Mutating a minibinder against a cyclophilin-like protein

The surface covered by the binder is a patch of strands and loops, rich in tyrosine and edged with small polar side chains. It belongs to a cyclophilin-like domain-containing protein from Ructibacterium gallinarum, and the target sequence may be just one domain of that protein.

Target: MKETNDSDNIVKITVNGHTFTAVLYDNDTAKAFKAMLPMTITMNELNRNEKYYYFDSSFPTDSTRPGTMKEGDLMLYGSSCLVLFYETFQSSYNYTKIGYIDDTAGLKNALGSGNVTVTYE

Starting binder, 69 residues: MNIFDEMMRELKKIRDPEILKAAAELFLKFLKKVLASIDKDSPEYREFRQELFEFQRMAEQLANERAAQ

Structure prediction before any mutation:
Amino acid sequence: MKETNDSDNIVKITVNGHTFTAVLYDNDTAKAFKAMLPMTITMNELNRNEKYYYFDSSFPTDSTRPGTMKEGDLMLYGSSCLVLFYETFQSSYNYTKIGYIDDTAGLKNALGSGNVTVTYE
Amino acid sequence: MNIFDEMMRELKKIRDPEILKAAAELFLKFLKKVLASIDKDSPEYREFRQELFEFQRMAEQLANERAAQ
């Protein structure tokens, strides 16, 4: 049974003065993530395709292998690593889905090439 | 130069993407055993875990680049 409440499944992502909207999946991991908001964190750059952040605590997981990571994907690696992808590429690793940014226009430029402070709310 | 940098340097010498993937998997298996030996509540654990994640992602990107050539 599916319930639609867009405000419950929406996260605002603010970075360098730009705002993006992420849509959360209907799963326990996304709910646990939403419960931690609002938060402002400094995310680490990797591979010119992702920003990541390790939490001190663990989330529920349901790891799958997407095959293709897409710009705007918001994922959990392992049980504690939040990953925001800003390029589309192939990956053989497992992630738990959290959400995705619907409109990624300007996302890569807003995130920039280094570590970056991101607000989730 | 730490062990992650040394292992990455060795992987970069491998041209065959399937051999590279196999070597990376072996390195990862060893590194995960090292991580499991570190007190999970320590800063050393958190630092090693972060380096391990970065190594894993960099090794995958390297293998993908080799396969595309």

The binder lays its third helix across the target's Leu46, Tyr52, Tyr54 and Tyr77, reaching the loop from Phe89 to Tyr93. All structures and outcomes here come from a prediction model, not from measurement, and real binding may differ. Mutations are always in the binder, and each mutant is built from and compared with the best design so far.

1. The first mutant combines Arg49 to Tyr with Gln56 to Leu. Arg49 rests against the target's Tyr54, while Gln56 hydrogen bonds to the target's Tyr77 and, through a backbone contact, to Tyr93. Predicted binding is much weaker, and the starting design stays. The model cannot place this mutant reliably. Leucine cannot make glutamine's side-chain hydrogen bond, but either mutation could be responsible.

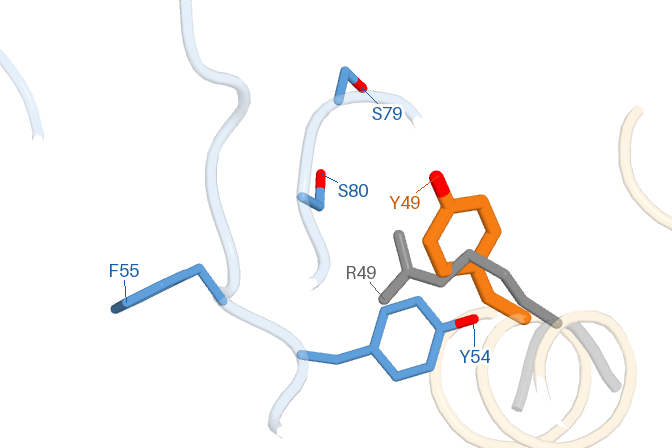
Arg49 to Tyr near the target's Tyr54 and Phe55, with the old side chain in gray, the new one in orange and target residues in blue. Only one of the repeated predictions is pictured each time, with dashes for its possible hydrogen bonds; the text goes by what most predictions agree on, which may be fewer bonds.

2. Phe53 to Leu comes with Glu60 to Trp. Phe53 sits among the target's Leu46, Tyr52, Tyr54, Tyr77, Cys81 and Val83, and Glu60 hydrogen bonds to its Ser91 and Ser92. The pair gives far weaker predicted binding and is dropped. No dependable bound structure emerges. Leucine may underfill the pocket and tryptophan may crowd the serine loop, though the two effects cannot be separated.

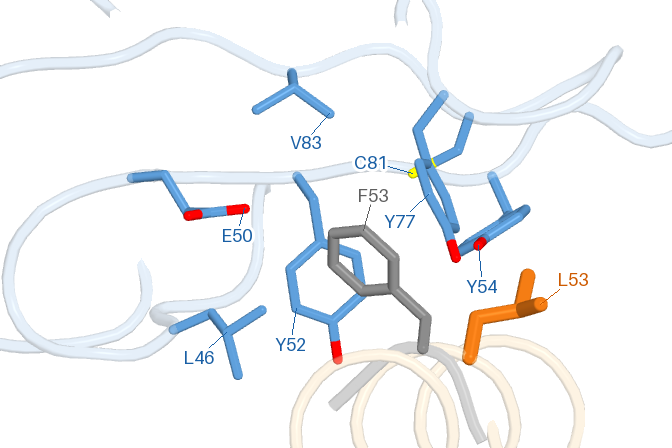
Phe53 to Leu among the target's Leu46, Tyr52, Tyr54, Tyr77, Cys81 and Val83.

3. Gln50 to Glu alters a residue that hydrogen bonds to the target's Tyr52 and lies against both Tyr52 and Tyr54. Binding is predicted to be much weaker, so glutamine stays. The binder's position becomes uncertain. Since the side chain hardly changes shape, the likely cause is its new negative charge, one helical turn from the binder's own Glu54.

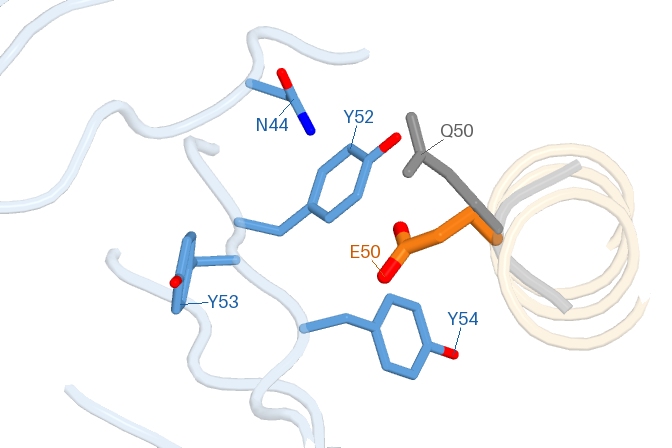
Gln50 to Glu, overlaid on the earlier design's pose, near the target's Asn44, Tyr52 and Tyr54.

4. Arg66 to Lys changes a residue near the end of the third helix that has no lasting contact with the target. Predicted binding is stronger, and this becomes the best design so far. Lysine makes no steady contact either, so the interface offers no explanation for the gain.

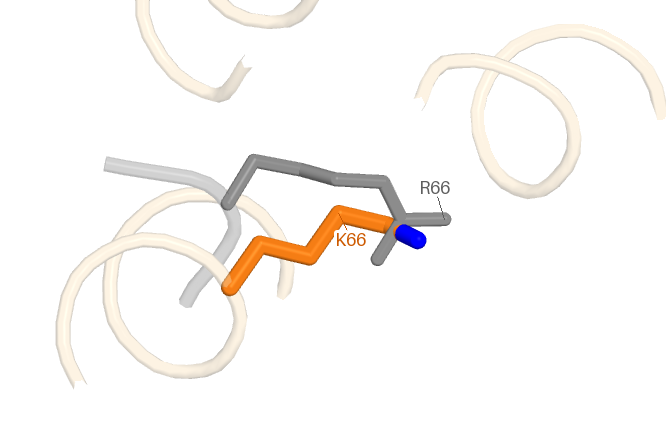
Arg66 to Lys, with no target residue close enough to be drawn.

5. Gln50 to Glu is now made with Lys66 present. As before, the glutamine lies on the target's Tyr52 and Tyr54 and hydrogen bonds to Tyr52. Again the model predicts far weaker binding, and the mutant is discarded. It has no well-defined placement, which fits the idea of a local charge problem that distant Lys66 does not relieve.

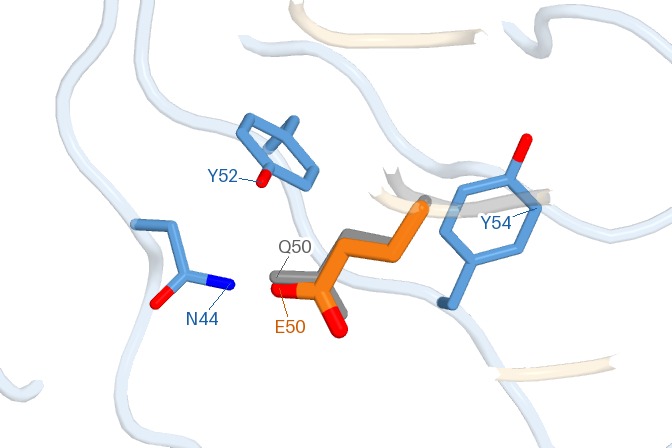
Gln50 to Glu, laid onto the earlier design's pose, beside the target's Asn44, Tyr52 and Tyr54.

6. Asn64 to Arg lengthens a side chain that hydrogen bonds to the backbone of the target's Gln90. Predicted binding is weaker, and asparagine is retained. Arginine keeps that bond and also reaches the target's Phe89, but the binder's Phe53 loses touch with Val83, and its Met58 with Leu46. The gain at the edge may come at the cost of packing nearer the center.

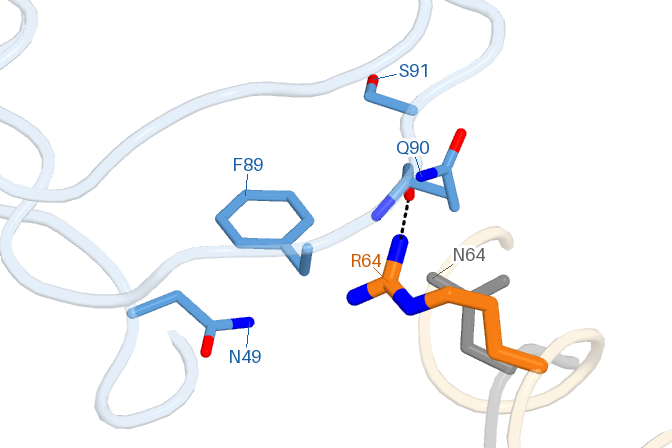
Asn64 to Arg near the target's Asn49, Phe89, Gln90 and Ser91.

7. Gln50 to Glu is paired with Glu54 to Val. Both original residues hydrogen bond to the target's Tyr52 and press against it, with Gln50 also touching Tyr54 and Glu54 touching Leu46. This mutant has stronger predicted binding, and both mutations are carried forward. Glu50 keeps glutamine's contacts, while Val54 only leans on Tyr52. The binder's Phe53 loses contact with Val83, and its Gln56 no longer packs against Tyr77. Because Glu50 alone fares badly in the same background, the change at 54 evidently makes it acceptable, probably by removing a neighboring negative charge. Val54 is untested alone, so whether Glu50 itself helps is unknown.

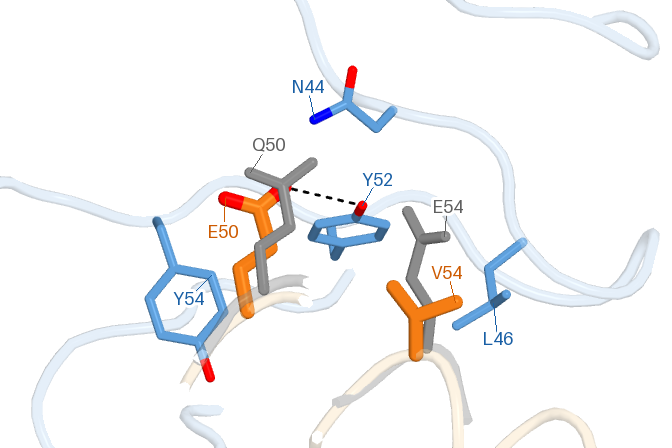
Gln50 to Glu and Glu54 to Val beside the target's Leu46, Tyr52 and Tyr54.

8. Glu60 to Leu replaces the residue that hydrogen bonds to the target's Ser91 and Ser92, including the Ser92 backbone, and lies against Tyr93. Modelled binding becomes much weaker, so glutamate remains. The model finds no trustworthy arrangement for the complex. A carboxylate can accept hydrogen bonds from serine hydroxyls and backbone amides, which neither leucine nor the earlier tryptophan can do, so these bonds probably anchor this part of the helix.

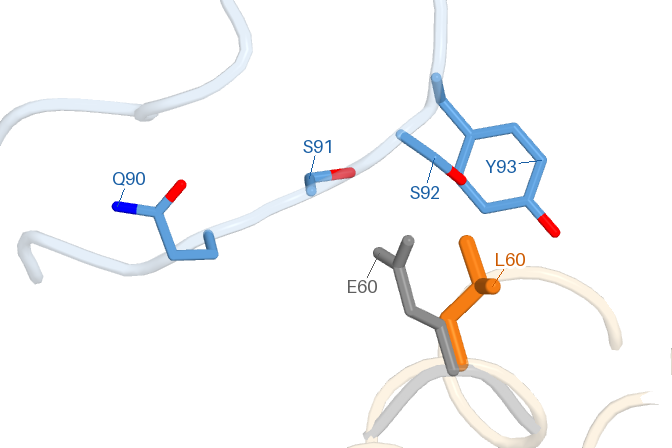
Leu in place of Glu60, overlaid on the earlier design's pose, at the target's Ser91, Ser92 and Tyr93.

9. Arg49 to Phe puts an aromatic ring where arginine rests on the target's Tyr54. The prediction is for far weaker binding, and the mutation is not kept. Phenylalanine touches the target's Tyr54, Tyr77 and Gly78, and the binder's Arg46 gains hydrogen bonds to the backbone of Phe55 and Asp56. However, the binder's Phe53 loses contact with Tyr54. A rigid ring at 49, also present in the first mutant, may disturb how Phe53 is seated.

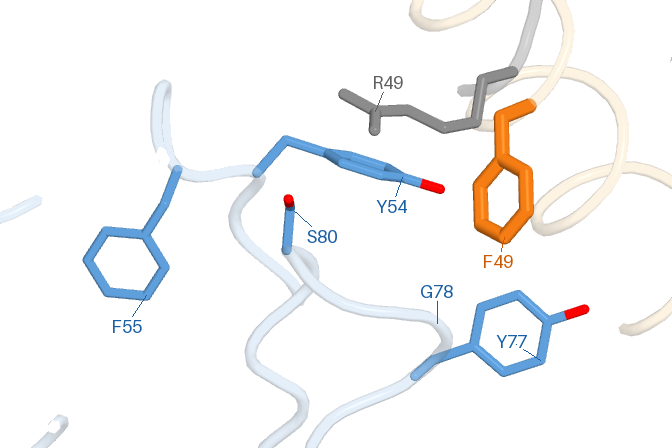
Arg49 to Phe near the target's Tyr54, Tyr77 and Gly78.

10. Met58 to Gln changes a side chain that by now only grazes the target's Leu46 and Asn47. Predicted binding is essentially unchanged, and methionine stays. Glutamine brushes the same residues just as lightly, suggesting that the position is too peripheral for its polarity to matter much.

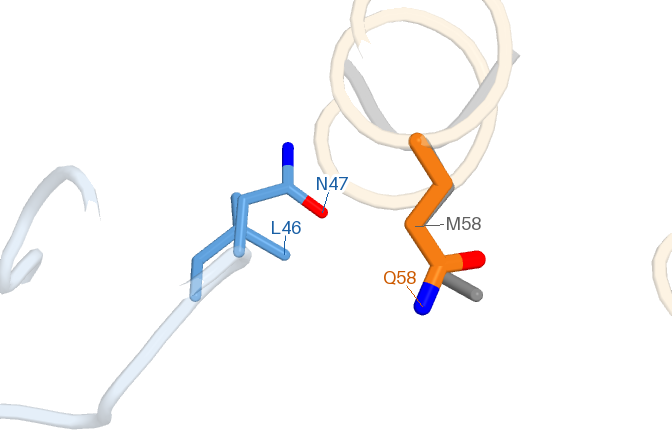
Met58 to Gln next to the target's Leu46 and Asn47.

11. Arg57 to Ser shortens a residue that lies against the target's Leu46 and Phe89, forms a salt bridge with the target's Glu50 and makes a backbone hydrogen bond with Asn47. Much weaker binding is predicted, so arginine is kept. Serine preserves the Leu46 and Asn47 contacts but loses the others, and the binder's Gln61 stops hydrogen bonding to Asn49. Arginine's reach and positive charge probably both suit this stretch, which mixes aromatic and acidic groups.

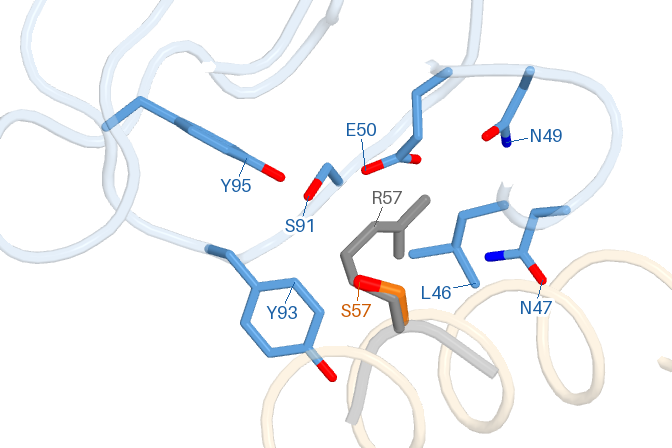
Arg57 to Ser near the target's Leu46, Asn47, Glu50 and Tyr93.

12. Asn64 to Arg returns, now in a binder carrying Glu50 and Val54, where the asparagine scarcely reaches the target's Gln90. This time predicted binding is stronger, and Arg64 joins the best design so far. It lies against the target's Phe89 and hydrogen bonds to the Gln90 backbone, as in mutant 6. The likely difference is that it now supplies a bond asparagine has lost, with no accompanying loss of packing elsewhere.

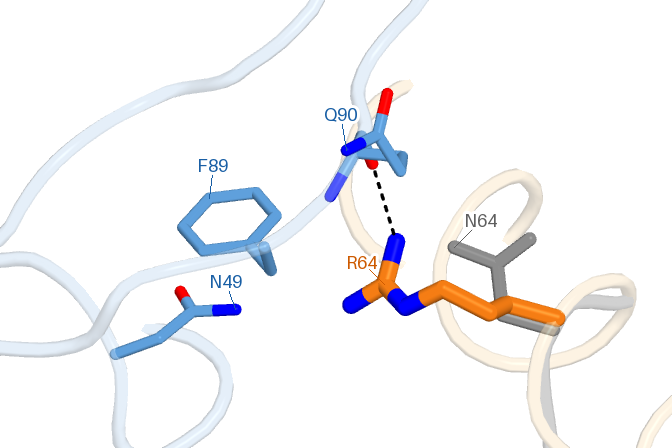
Asn64 to Arg beside the target's Asn49, Phe89 and Gln90.

13. Arg64 to Lys keeps the positive charge at the position touching the target's Phe89 and Gln90 backbone. Predicted binding turns out far weaker, and arginine stays. Lysine only skims Phe89 and makes no bond to Gln90, although the binder's Gln56 gains a backbone hydrogen bond with Tyr93. Charge alone seems insufficient here, as arginine's flat guanidinium group is better shaped to lie on a ring while donating a hydrogen bond.

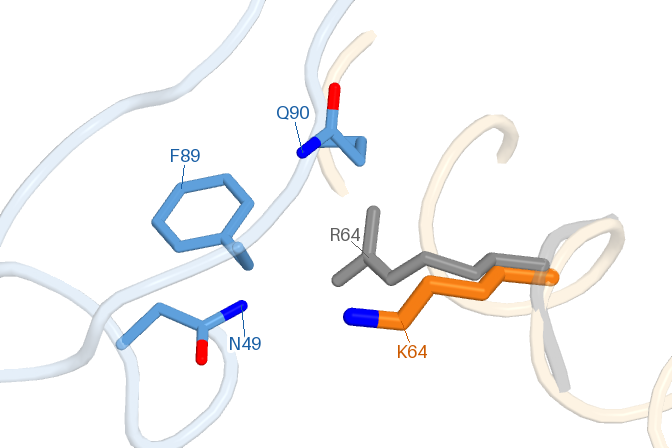
Arg64 to Lys near the target's Phe89 and Gln90.

14. Gln56 to Val replaces a residue that hydrogen bonds to the target's Tyr77 and rests on Tyr93. The mutant's predicted binding is much weaker, and it is set aside. Its position on the target is unresolved. Valine is short and nonpolar, so, like the earlier leucine, it presumably leaves the Tyr77 hydroxyl without this partner.

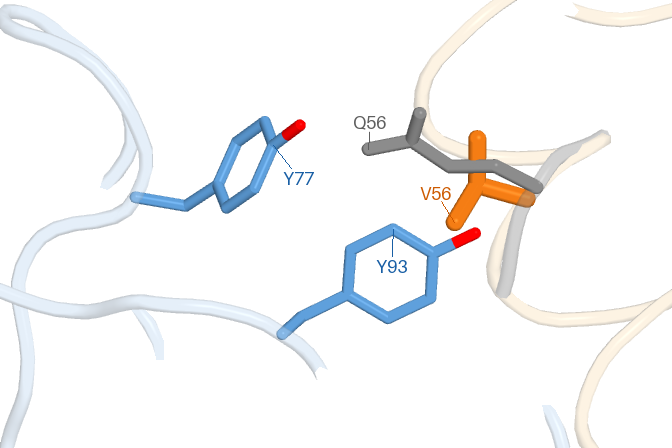
Gln56 to Val, laid onto the earlier design's pose, with the target's Tyr77 and Tyr93.

15. Gln61 to Glu adds a charge to a side chain lying against the target's Asn47. Binding is far weaker in the prediction, so Gln61 remains. Glutamate keeps that contact and hydrogen bonds to the target's Asn49, and the binder's Gln56 gains a backbone bond with Tyr93. However, the binder's Arg64 leaves Phe89. Perhaps the new carboxylate draws that arginine away, or sits poorly near the target's acidic Glu50.

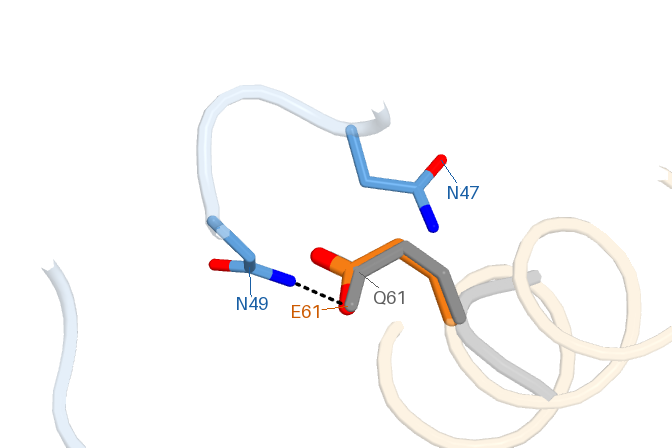
Gln61 to Glu beside the target's Asn47 and Asn49.

16. Leu28 to Glu lies in the second helix, where leucine makes only glancing contact with the target's Tyr93. Stronger binding is predicted, making this the best design so far. Glutamate both packs against Tyr93 and hydrogen bonds to it, and the binder's Phe53 regains contact with Val83. A carboxylate is a good partner for a tyrosine hydroxyl, and this hold from another helix may steady the whole binder.

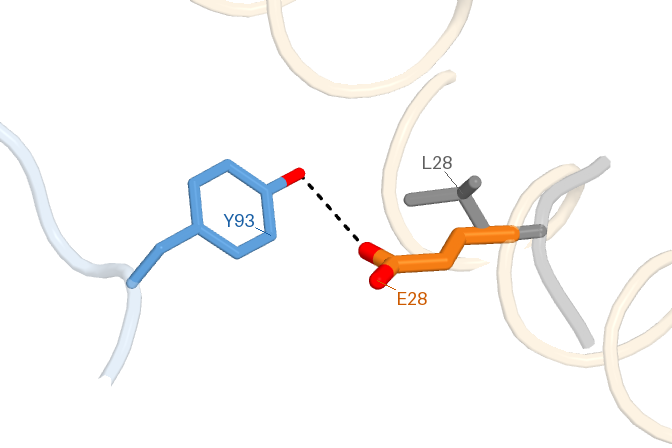
Leu28 to Glu next to the target's Tyr93.

17. Gln56 to Trp enlarges the residue that hydrogen bonds to the target's Tyr77 and leans on Tyr93. Predicted binding is much weaker, and glutamine is retained. Tryptophan packs against and hydrogen bonds to Tyr93, but the Tyr77 bond is gone. The binder's Glu28 loses its bond to Tyr93, and Phe53 loses Val83. The binder's Arg57 shifts from Tyr77 toward the target's Glu50 and Phe89. The bulky ring probably unsettles its neighbors, and it shares with valine the lack of glutamine's amide.

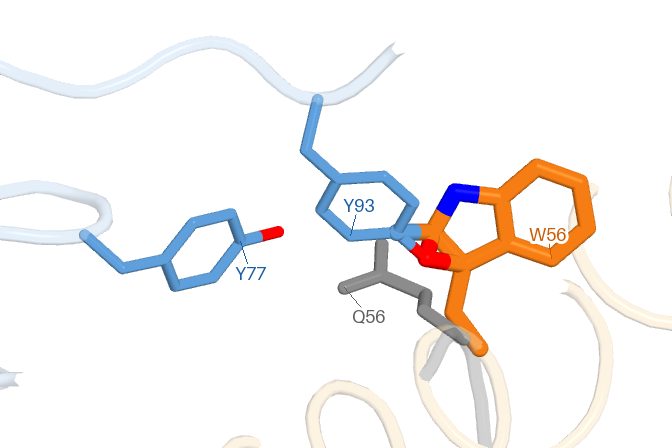
Gln56 to Trp with the target's Tyr77 and Tyr93.

18. Glu28 to Ser is combined with Phe53 to Tyr. Glu28 holds the target's Tyr93, and Phe53 fills the pocket of Leu46, Tyr52, Tyr54, Tyr77, Cys81 and Val83. Together they give weaker predicted binding, and neither is kept. Ser28 has no steady target contact. Tyr53 hydrogen bonds to the target's Glu50 and Tyr95 but loses Tyr54 and Val83, while the binder's Arg57 trades Tyr77 for a salt bridge with that same glutamate. The cost could come from the short serine, the repositioned ring or both.

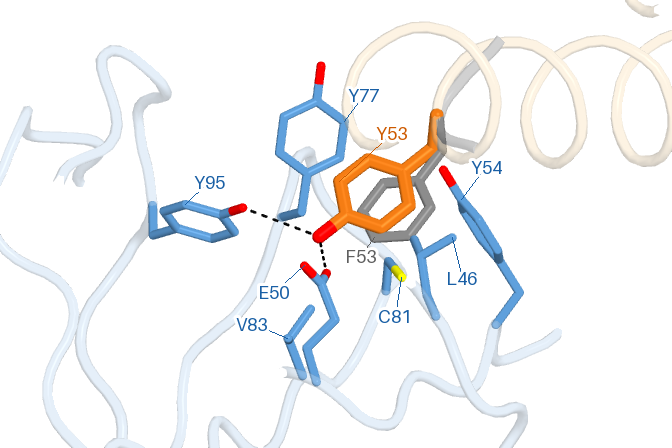
Phe53 to Tyr among the target's Leu46, Glu50, Tyr54, Tyr77, Val83 and Tyr95.

The best design overall is mutant 16, which carries Leu28 to Glu, Gln50 to Glu, Glu54 to Val, Asn64 to Arg and Arg66 to Lys. Its predicted binding is much stronger than that of the starting design, and the model is confident in its interface.

Final binder: MNIFDEMMRELKKIRDPEILKAAAELFEKFLKKVLASIDKDSPEYREFREELFVFQRMAEQLAREKAAQ

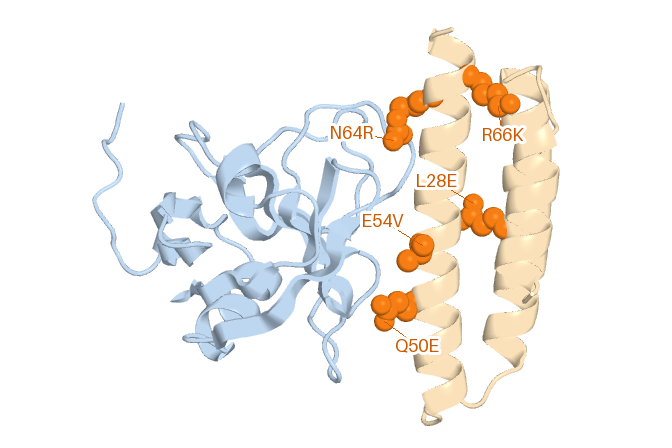
The whole final complex, with the target in pale blue, the binder in pale orange and side chains that differ from the start as orange spheres.

Against this target, the predictions favor a helix with an aromatic center and well-matched polar side chains around it. Phe53 fills the pocket between the target's Leu46, Val83 and tyrosines, although its replacements are tested only alongside other mutations. Position 56 favors glutamine for the target's Tyr77, and position 60 favors glutamate for the Ser91 and Ser92 loop. Glu28 adds a hold on the target's Tyr93.

Arginine is preferred at 49, against the target's Tyr54, and at 57, which in the final design spans Leu46, Tyr77 and Tyr93 and hydrogen bonds to Tyr95. At 64 it bridges the target's Phe89 and Gln90, but helps only once Glu50 and Val54 are present. That pair covers the target's Tyr52, while neutral Gln61 suits Asn47 and Asn49. Position 58 tolerates methionine or glutamine.

The predictions disfavor hydrophobic replacements at 56 and 60, an aromatic ring at 49, serine at 57, lysine at 64, glutamate at 61, and glutamates at 50 and 54 together. They also caution against new contacts that come at the expense of existing ones.